Mutating a nanobody against redox-active disulfide protein 2

The target is redox-active disulfide protein 2 from Eubacteriales, or possibly one domain of it. The binder is a nanobody of 113 residues.

Target sequence: MNIKILGMGCANCKKLYQSAEEAVKELNTDANIEKVEDIQKIMEYGVMRTPAIVINEKVKAFGRVPSKDEIKEYIKEEN

Starting nanobody: EVQLVESGGGVVQPGGSLRLSCVASRIIRRLELMAWYRQTPGNQRDWLATIISSGSTGYADSVKGRFTVSRDNAKNTVYLQMNSLRPEDTALYYCRDNTHGYWGQGTLVTVSS

Here is the predicted structure of the unmutated complex.
């Protein structure tokens, strides 16, 4: 399972990354979390606002910071 | 699951126009983030345009002002209106449901004099 956090290193991007780490840990899921900060690569996902969370190349949310519980649900959708 | 079928590709002269269609097998209001991409041989797919369920749109700089993405929820269809076409727009064009990760089969656009 591959989790990508799209954004340019803003405070909300860092918060989303941390919440994703906590969600993965609490679910005990084998997932790789990576930051994507290159604007060209971010645009390739077609998101119009950051931060965004992408799991297995599917955009789960953009332009907001989902709660840890929401992120857990996104992860479960991919299992 | 969703199946996406593109149509409307063809051969046009430079400066011409085409409208591509992408028909979805399920109600597109559930398809939050739909996008268009294109690919030339030997290259990765390039993002062109996005439309979300609310109707808001975004465009790559290379096509801004020439291409317009729209959606018709009643017909489960997303469109790409392409104006002022150039030979460098020649590519295989794909629509994608970026929320669920589904790709269409692609439709070929050739722009040549």
């Amino acid at each position: 399972m591959n989790i990508k956090i799209l954004g340019m290193g803003c405070a909300n991007c860092k918060k989303l990354y941390q919440s994703a780490e906590e969600a993965v840990k609490e679910l005990n899921t084998d997932a790789n979390i990576e930051k994507v900060e290159d604007i060209q690569k971010i645009m390739e996902y077609g998101v119009m606002r950051t931060p965004a969370i992408v799991i297995n190349e599917k955009v789960k949310a953009f332009g907001r910071v989902p709660s840890k519980d929401e992120i857990k649900e996104y992860i479960k959708e991919e299992n | 699951e969703v199946q996406l079928v593109e149509s409307g590709g063809g051969v046009v002269q430079p400066g011409g126009s085409l409208r591509l269609s992408c028909v979805a097998s399920r109600i597109i209001r559930r398809l939050e983030l739909m996008a268009w991409y294109r690919q030339t041989p030997g290259n990765q797919r390039d993002w062109l345009a996005t439309i979300i369920s609310s109707g808001s749109t975004g465009y790559a700089d290379s096509v801004k002002g020439r291409f317009t993405v729209s959606r018709d929820n009643a017909k489960n269809t997303v469109y790409l209106q392409m104006n002022s076409l150039r030979p460098e727009d020649t590519a295989l064009y794909y629509c994608r449901d970026n929320t669920h990760g589904y790709w269409g089969q692609g439709t070929l656009v050739t722009v040549s004099s």

The site on the target spans helix residues Met43, Glu44 and Tyr45, the loop from Gly46 to Arg49, loop residue Glu57, and strand residues Lys58, Val59 and Phe62. Numbering is sequential along each chain, without an antibody scheme, and every mutation is in the binder. All structures here are computed rather than measured, so every effect on binding is a prediction. The starting design is the first running best.

Step 1. Is the L33F, T50L, I52V variant likely to gain or lose affinity? Result: likely to lose a great deal. In the running best, binder Leu33 in CDR1 rests against target Val59 and Phe62. In CDR2, Thr50 hydrogen-bonds to the backbone of target Gly46, and Ile52 lies against target Met48 and Phe62. The variant has no reliable pose. It stays hydrophobic, but reshapes this patch and removes the threonine hydroxyl, and either change could matter.

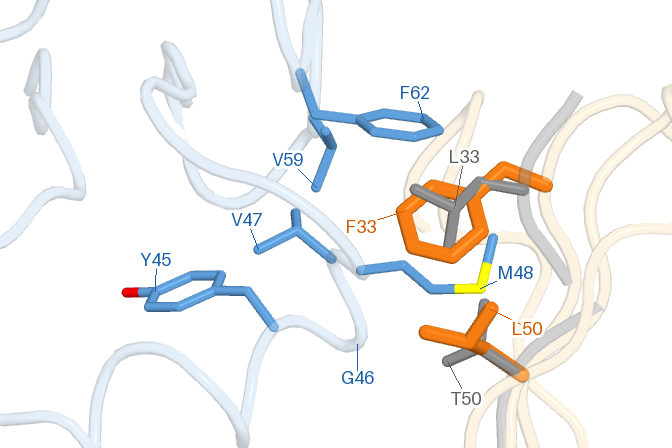
L33F and T50L laid onto the earlier pose near target Gly46, Val59 and Phe62, with old side chains gray, new ones orange and target residues blue. Only one of the repeated predictions is pictured each time, with dashes for its possible hydrogen bonds; the discussion ignores those that don't recur across predictions.

Step 2. Imagine a binder that differs from the running best only by I52L, R96Y and T99L. How would its affinity compare? Result: much lower predicted affinity. Binder Arg96 in CDR3 hydrogen-bonds to the backbone of target Glu57, while Thr99 only grazes target Lys58 and Val59. Tyrosine may be unable to reproduce that bond, and leucine at 52 branches differently from isoleucine. With no dependable model of the complex, these effects cannot be separated.

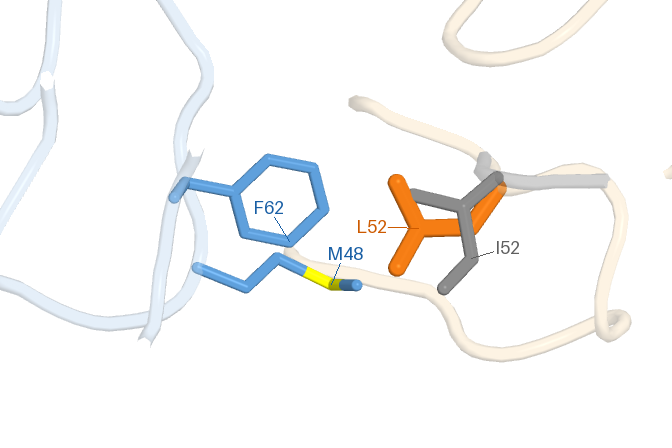
I52L laid onto the earlier pose, beside target Met48 and Phe62.

Step 3. Is L33M with G101K an improvement or a regression? Result: a large predicted regression. Methionine replaces the branched leucine on target Val59 and Phe62 with a more flexible chain. In CDR3, lysine adds bulk and positive charge where binder Gly101 just brushes target Lys58. Looser packing or repulsion could be responsible, but the variant's placement is too uncertain to tell.

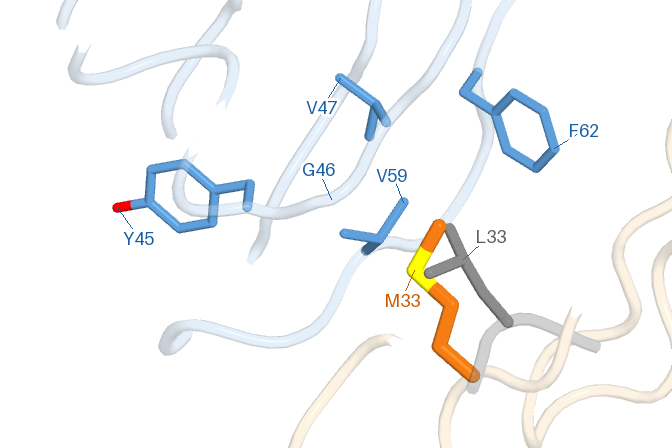
L33M near target Val59 and Phe62.

Step 4. What is the binding outcome of R96K, N98F and H100K? Result: a steep predicted reduction, with no trustworthy pose. Binder Asn98 in CDR3 hydrogen-bonds to the backbone of target Tyr45 and pairs backbone to backbone with target Val59. A phenylalanine side chain cannot supply such a bond. Lysine keeps the charge of Arg96 but lacks its broad guanidinium group, and the replaced His100 has only marginal contact with target Lys58. Disrupted backbone recognition is a plausible cause.

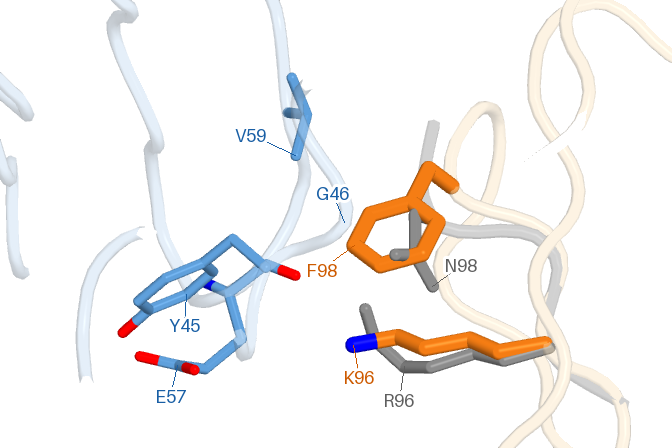
N98F and R96K laid onto the earlier pose, near target Tyr45, Glu57 and Val59.

Step 5. How does binding shift, if at all, with S53A and H100R? Result: it is predicted to shift upward. Binder position 53 in CDR2 has no lasting contact with the target as serine or alanine, and Arg100 skims target Lys58 just as histidine does. The contacts do not explain the gain. Both mutations are carried forward in the new running best.

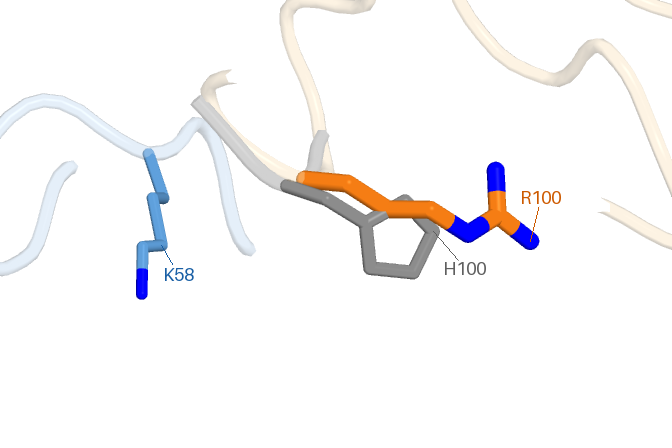
H100R beside target Lys58.

Step 6. Is I52V with R96H likely to gain or lose affinity? Result: likely to lose heavily. Valine offers one carbon fewer to target Met48 and Phe62, and histidine is much shorter than the arginine that reaches the backbone of target Glu57. Both may fall short of their partners, although the model cannot settle on a binding arrangement to show it.

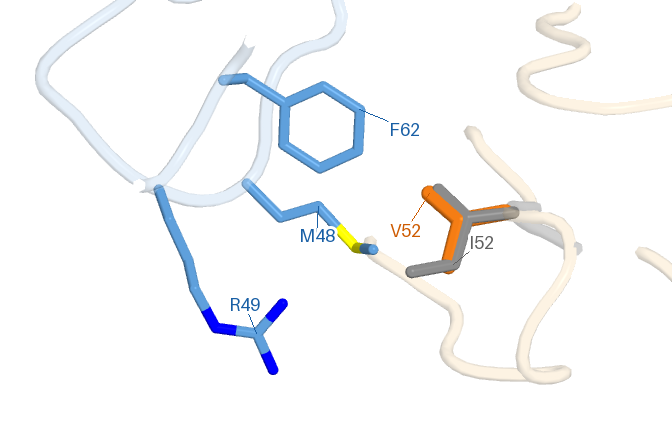
I52V laid onto the earlier pose, near target Met48, Arg49 and Phe62.

Step 7. Suppose the running best takes on L33W, T50I and G58E. How would its affinity compare? Result: far lower in the prediction, with no clear pose. Tryptophan may crowd the space that leucine fills against target Val59 and Phe62. Isoleucine keeps the branching of Thr50 but has no hydroxyl for the backbone of target Gly46. Glutamate adds a charge where binder Gly58, in CDR2, lightly meets the hydrophobic target Met48.

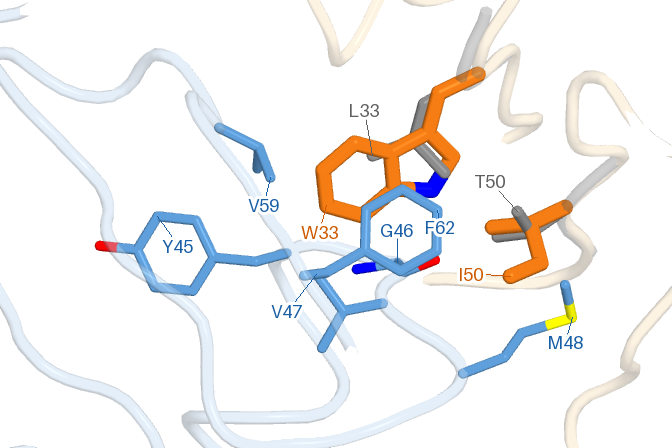
L33W and T50I laid onto the earlier pose, near target Gly46, Val59 and Phe62.

Step 8. Is I52E with T99S an improvement or a regression? Result: a predicted improvement. Binder Glu52 keeps the packing on target Met48 and Phe62 and adds a salt bridge to target Arg49. Glutamate suits this spot because its carbon stem can lie on the hydrophobic patch while its carboxylate reaches the positive charge alongside. Ser99, like threonine, only grazes target Lys58 and Val59. The salt bridge is the likelier source of the gain, though neither mutation is tested alone. Both join the running best.

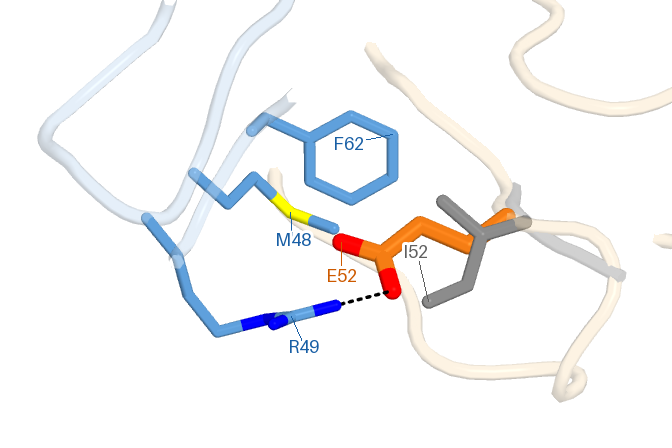
I52E among target Met48, Arg49 and Phe62.

Step 9. What is the binding outcome of T50I and E52Y? Result: a large predicted reduction. In the running best, binder Thr50 now lies against target Met48 as well as Gly46, and still hydrogen-bonds to the Gly46 backbone. Isoleucine removes its hydroxyl, and tyrosine removes the charge that pairs with target Arg49. The variant cannot be placed reliably, which suggests that extra hydrophobic surface is a poor exchange for these polar interactions.

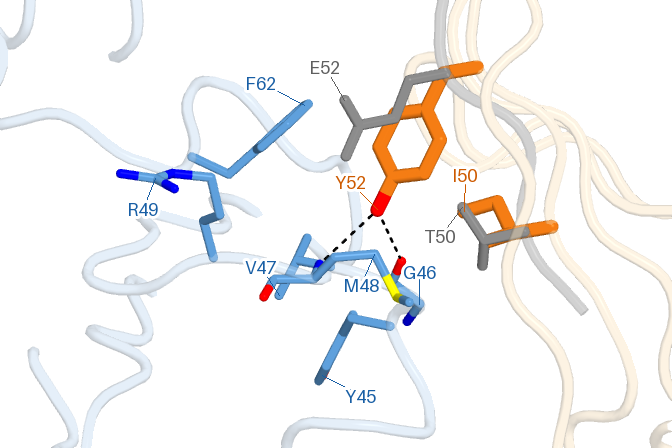
E52Y and T50I near target Gly46, Met48, Arg49 and Phe62.

Step 10. Does binding shift with G58D and R96K? Result: it is predicted to shift sharply downward, leaving the pose uncertain. Aspartate puts a side chain where glycine approaches target Met48, and lysine again replaces the arginine bonded to the backbone of target Glu57. Positive charge alone may not be enough at binder position 96, but the loss of Gly58 could equally be the cause.

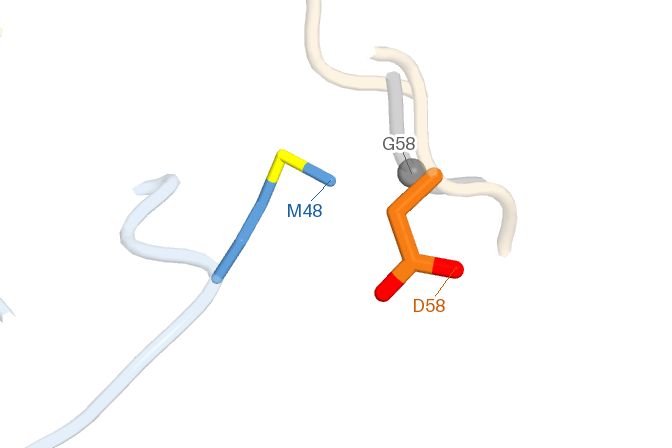
G58D beside target Met48.

Step 11. Is the E52R, S56T, R100L variant likely to gain or lose affinity? Result: likely to lose much of it. Arginine at binder position 52 turns the attraction to target Arg49 into a probable repulsion. The other mutations alter slight contacts, those of CDR2 Ser56 with target Met48 and of Arg100 with target Lys58. Charge reversal is the leading suspect, though there is no convincing pose to confirm it.

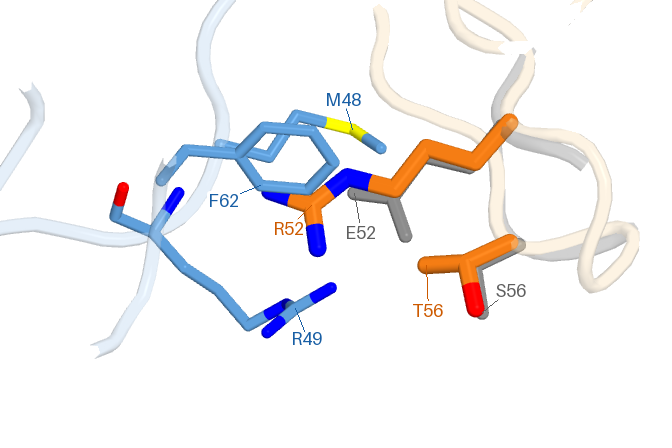
E52R and S56T laid onto the earlier pose, near target Met48, Arg49 and Phe62.

Step 12. Picture a binder that differs only by S56A and T57K. How would its affinity compare? Result: comparable predicted affinity, roughly unchanged. Both CDR2 positions brush target Met48 before and after. They seem to lie at the rim, where a lost hydroxyl and an added charge can be accommodated together. The running best stays as it is.

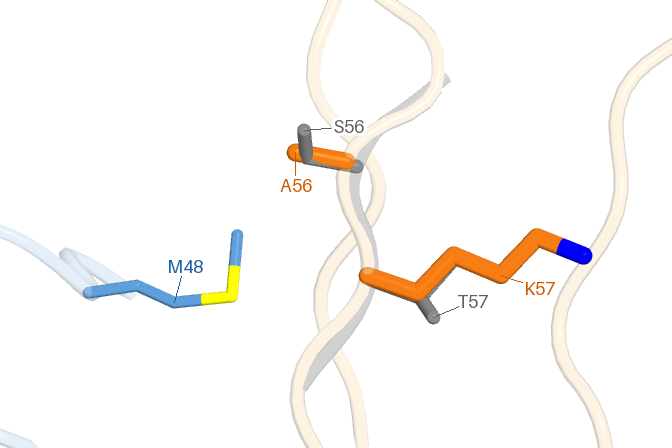
S56A and T57K beside target Met48.

Step 13. Is S56Y with G58R an improvement or a regression? Result: a severe predicted regression. Two small binder residues at the edge of target Met48 become large ones, and the model finds no firm placement. Arginine at 58 accompanies a large loss just as glutamate and aspartate do. That points toward limited room or a need for glycine's flexibility rather than the sign of the charge, although each comes with other mutations.

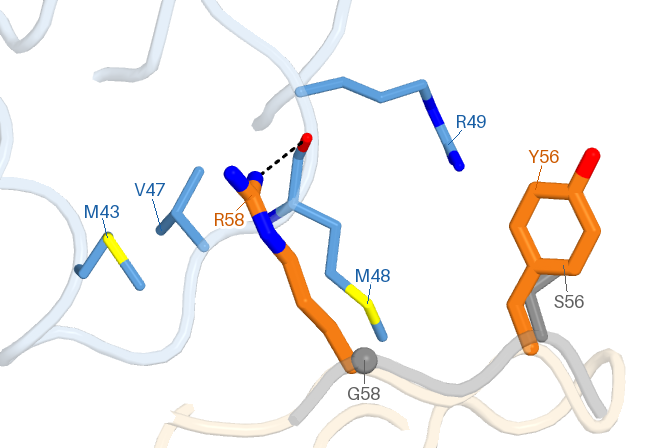
G58R and S56Y near target Met43, Met48 and Arg49.

Step 14. What is the binding outcome of E52R and T57I? Result: a major predicted reduction, again without a dependable pose. Binder position 57 has little contact with target Met48 and accepts lysine in step 12, though isoleucine might behave differently. The mutation shared with step 11 is E52R, which strengthens the inference that a positive charge facing target Arg49 is costly.

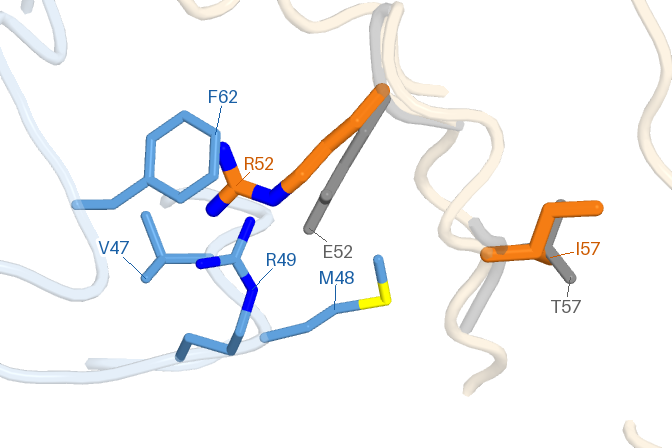
E52R and T57I laid onto the earlier pose, near target Met48, Arg49 and Phe62.

Step 15. Which way, if any, does binding shift with E52Y, S56H and R100H? Result: far downward in the prediction. Binder Tyr52 still packs on target Phe62 and hydrogen-bonds to the Met48 backbone, but gives up the Met48 packing and the Arg49 salt bridge. Binder His56 gains a hydrogen bond to target Arg49, and His100 remains at the fringe of target Lys58. Packing on Met48 passes from binder Thr50 to framework Trp47. The new hydrogen bonds apparently do not repay the losses, and undoing part of step 5 may also contribute.

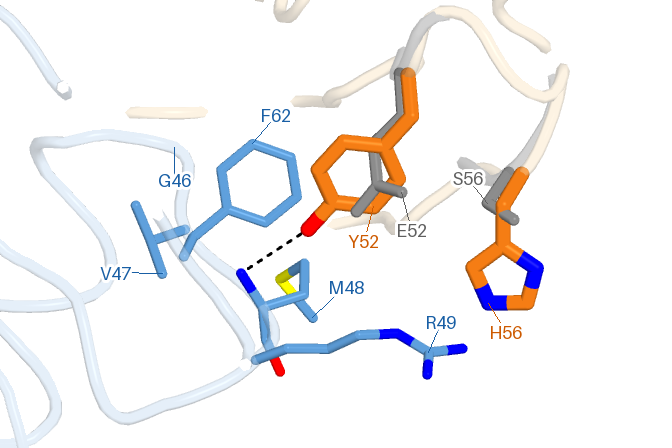
E52Y and S56H near target Met48, Arg49 and Phe62.

Step 16. Is the L33N, R96F, N98P variant likely to gain or lose affinity? Result: likely to lose greatly, with no credible pose. Asparagine brings a polar group to hydrophobic target Val59 and Phe62, and phenylalanine cannot bond to the Glu57 backbone. Proline removes both the side-chain amide and the backbone NH of binder Asn98, endangering its bonds to target Tyr45 and Val59. Any of these could account for the loss.

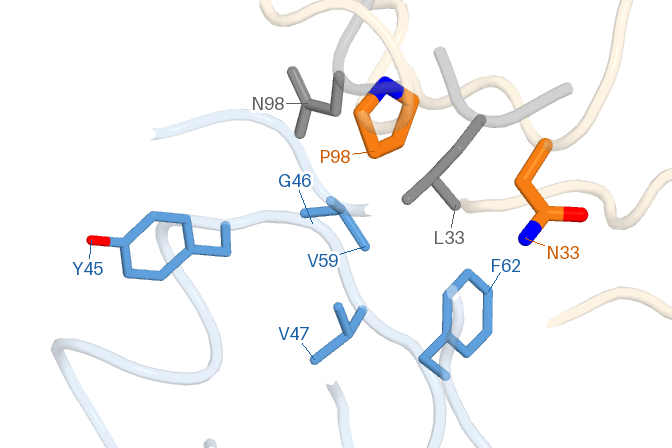
N98P and L33N near target Tyr45, Val59 and Phe62.

Step 17. Imagine the running best with R30Y, S99T and G101A. How would its affinity compare? Result: higher predicted affinity. Binder position 30 in CDR1 makes no persistent target contact before or after. Thr99 restores the starting residue and its light touch on target Lys58 and Val59, while Ala101 brushes target Glu57 as well as Lys58. Such small contact changes leave the gain largely unexplained. All three mutations are carried forward.

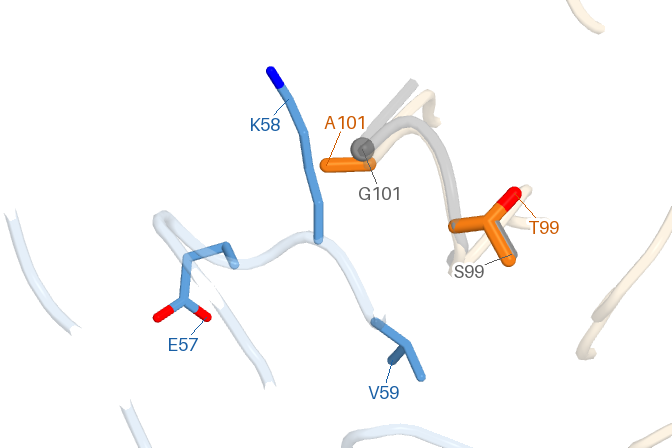
S99T and G101A near target Glu57, Lys58 and Val59.

The design from step 17 is the overall best. It differs from the start by R30Y, I52E, S53A, H100R and G101A, is predicted to bind far better, and has a confidently modelled interface.

Final nanobody: EVQLVESGGGVVQPGGSLRLSCVASRIIRYLELMAWYRQTPGNQRDWLATIEASGSTGYADSVKGRFTVSRDNAKNTVYLQMNSLRPEDTALYYCRDNTRAYWGQGTLVTVSS

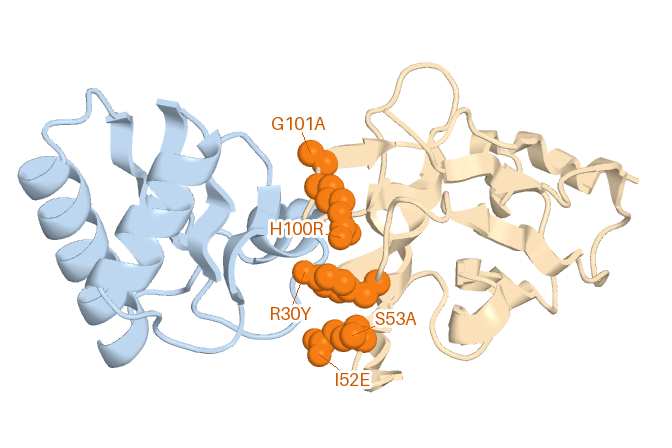
The final complex, with the target pale blue, the binder pale orange and side chains that differ from the start as orange spheres.

What, then, does this target want from a binder? The predictions favor hydrogen bonds to its exposed backbone: binder framework Tyr37 to target Glu44, Thr50 to Gly46, Arg96 to Glu57, and Asn98 to Tyr45 and Val59. They favor hydrophobic packing alongside, with binder Leu33 on target Val59 and Phe62, and Trp47 on Met43 and Gly46, though Tyr37 and Trp47 are never varied. At binder position 52 they favor glutamate, which packs on target Met48 and Phe62 while pairing with Arg49.

The predictions argue against arginine or tyrosine at binder position 52, a hydrophobic replacement for Thr50, and swapping out Leu33, Gly58, Arg96 or Asn98. Because mutations always come in groups, these warnings are inferences from recurring losses. The room for variation appears to lie at peripheral binder positions 30, 53, 56, 57 and 99 to 101, and even there the predicted effect depends on the combination.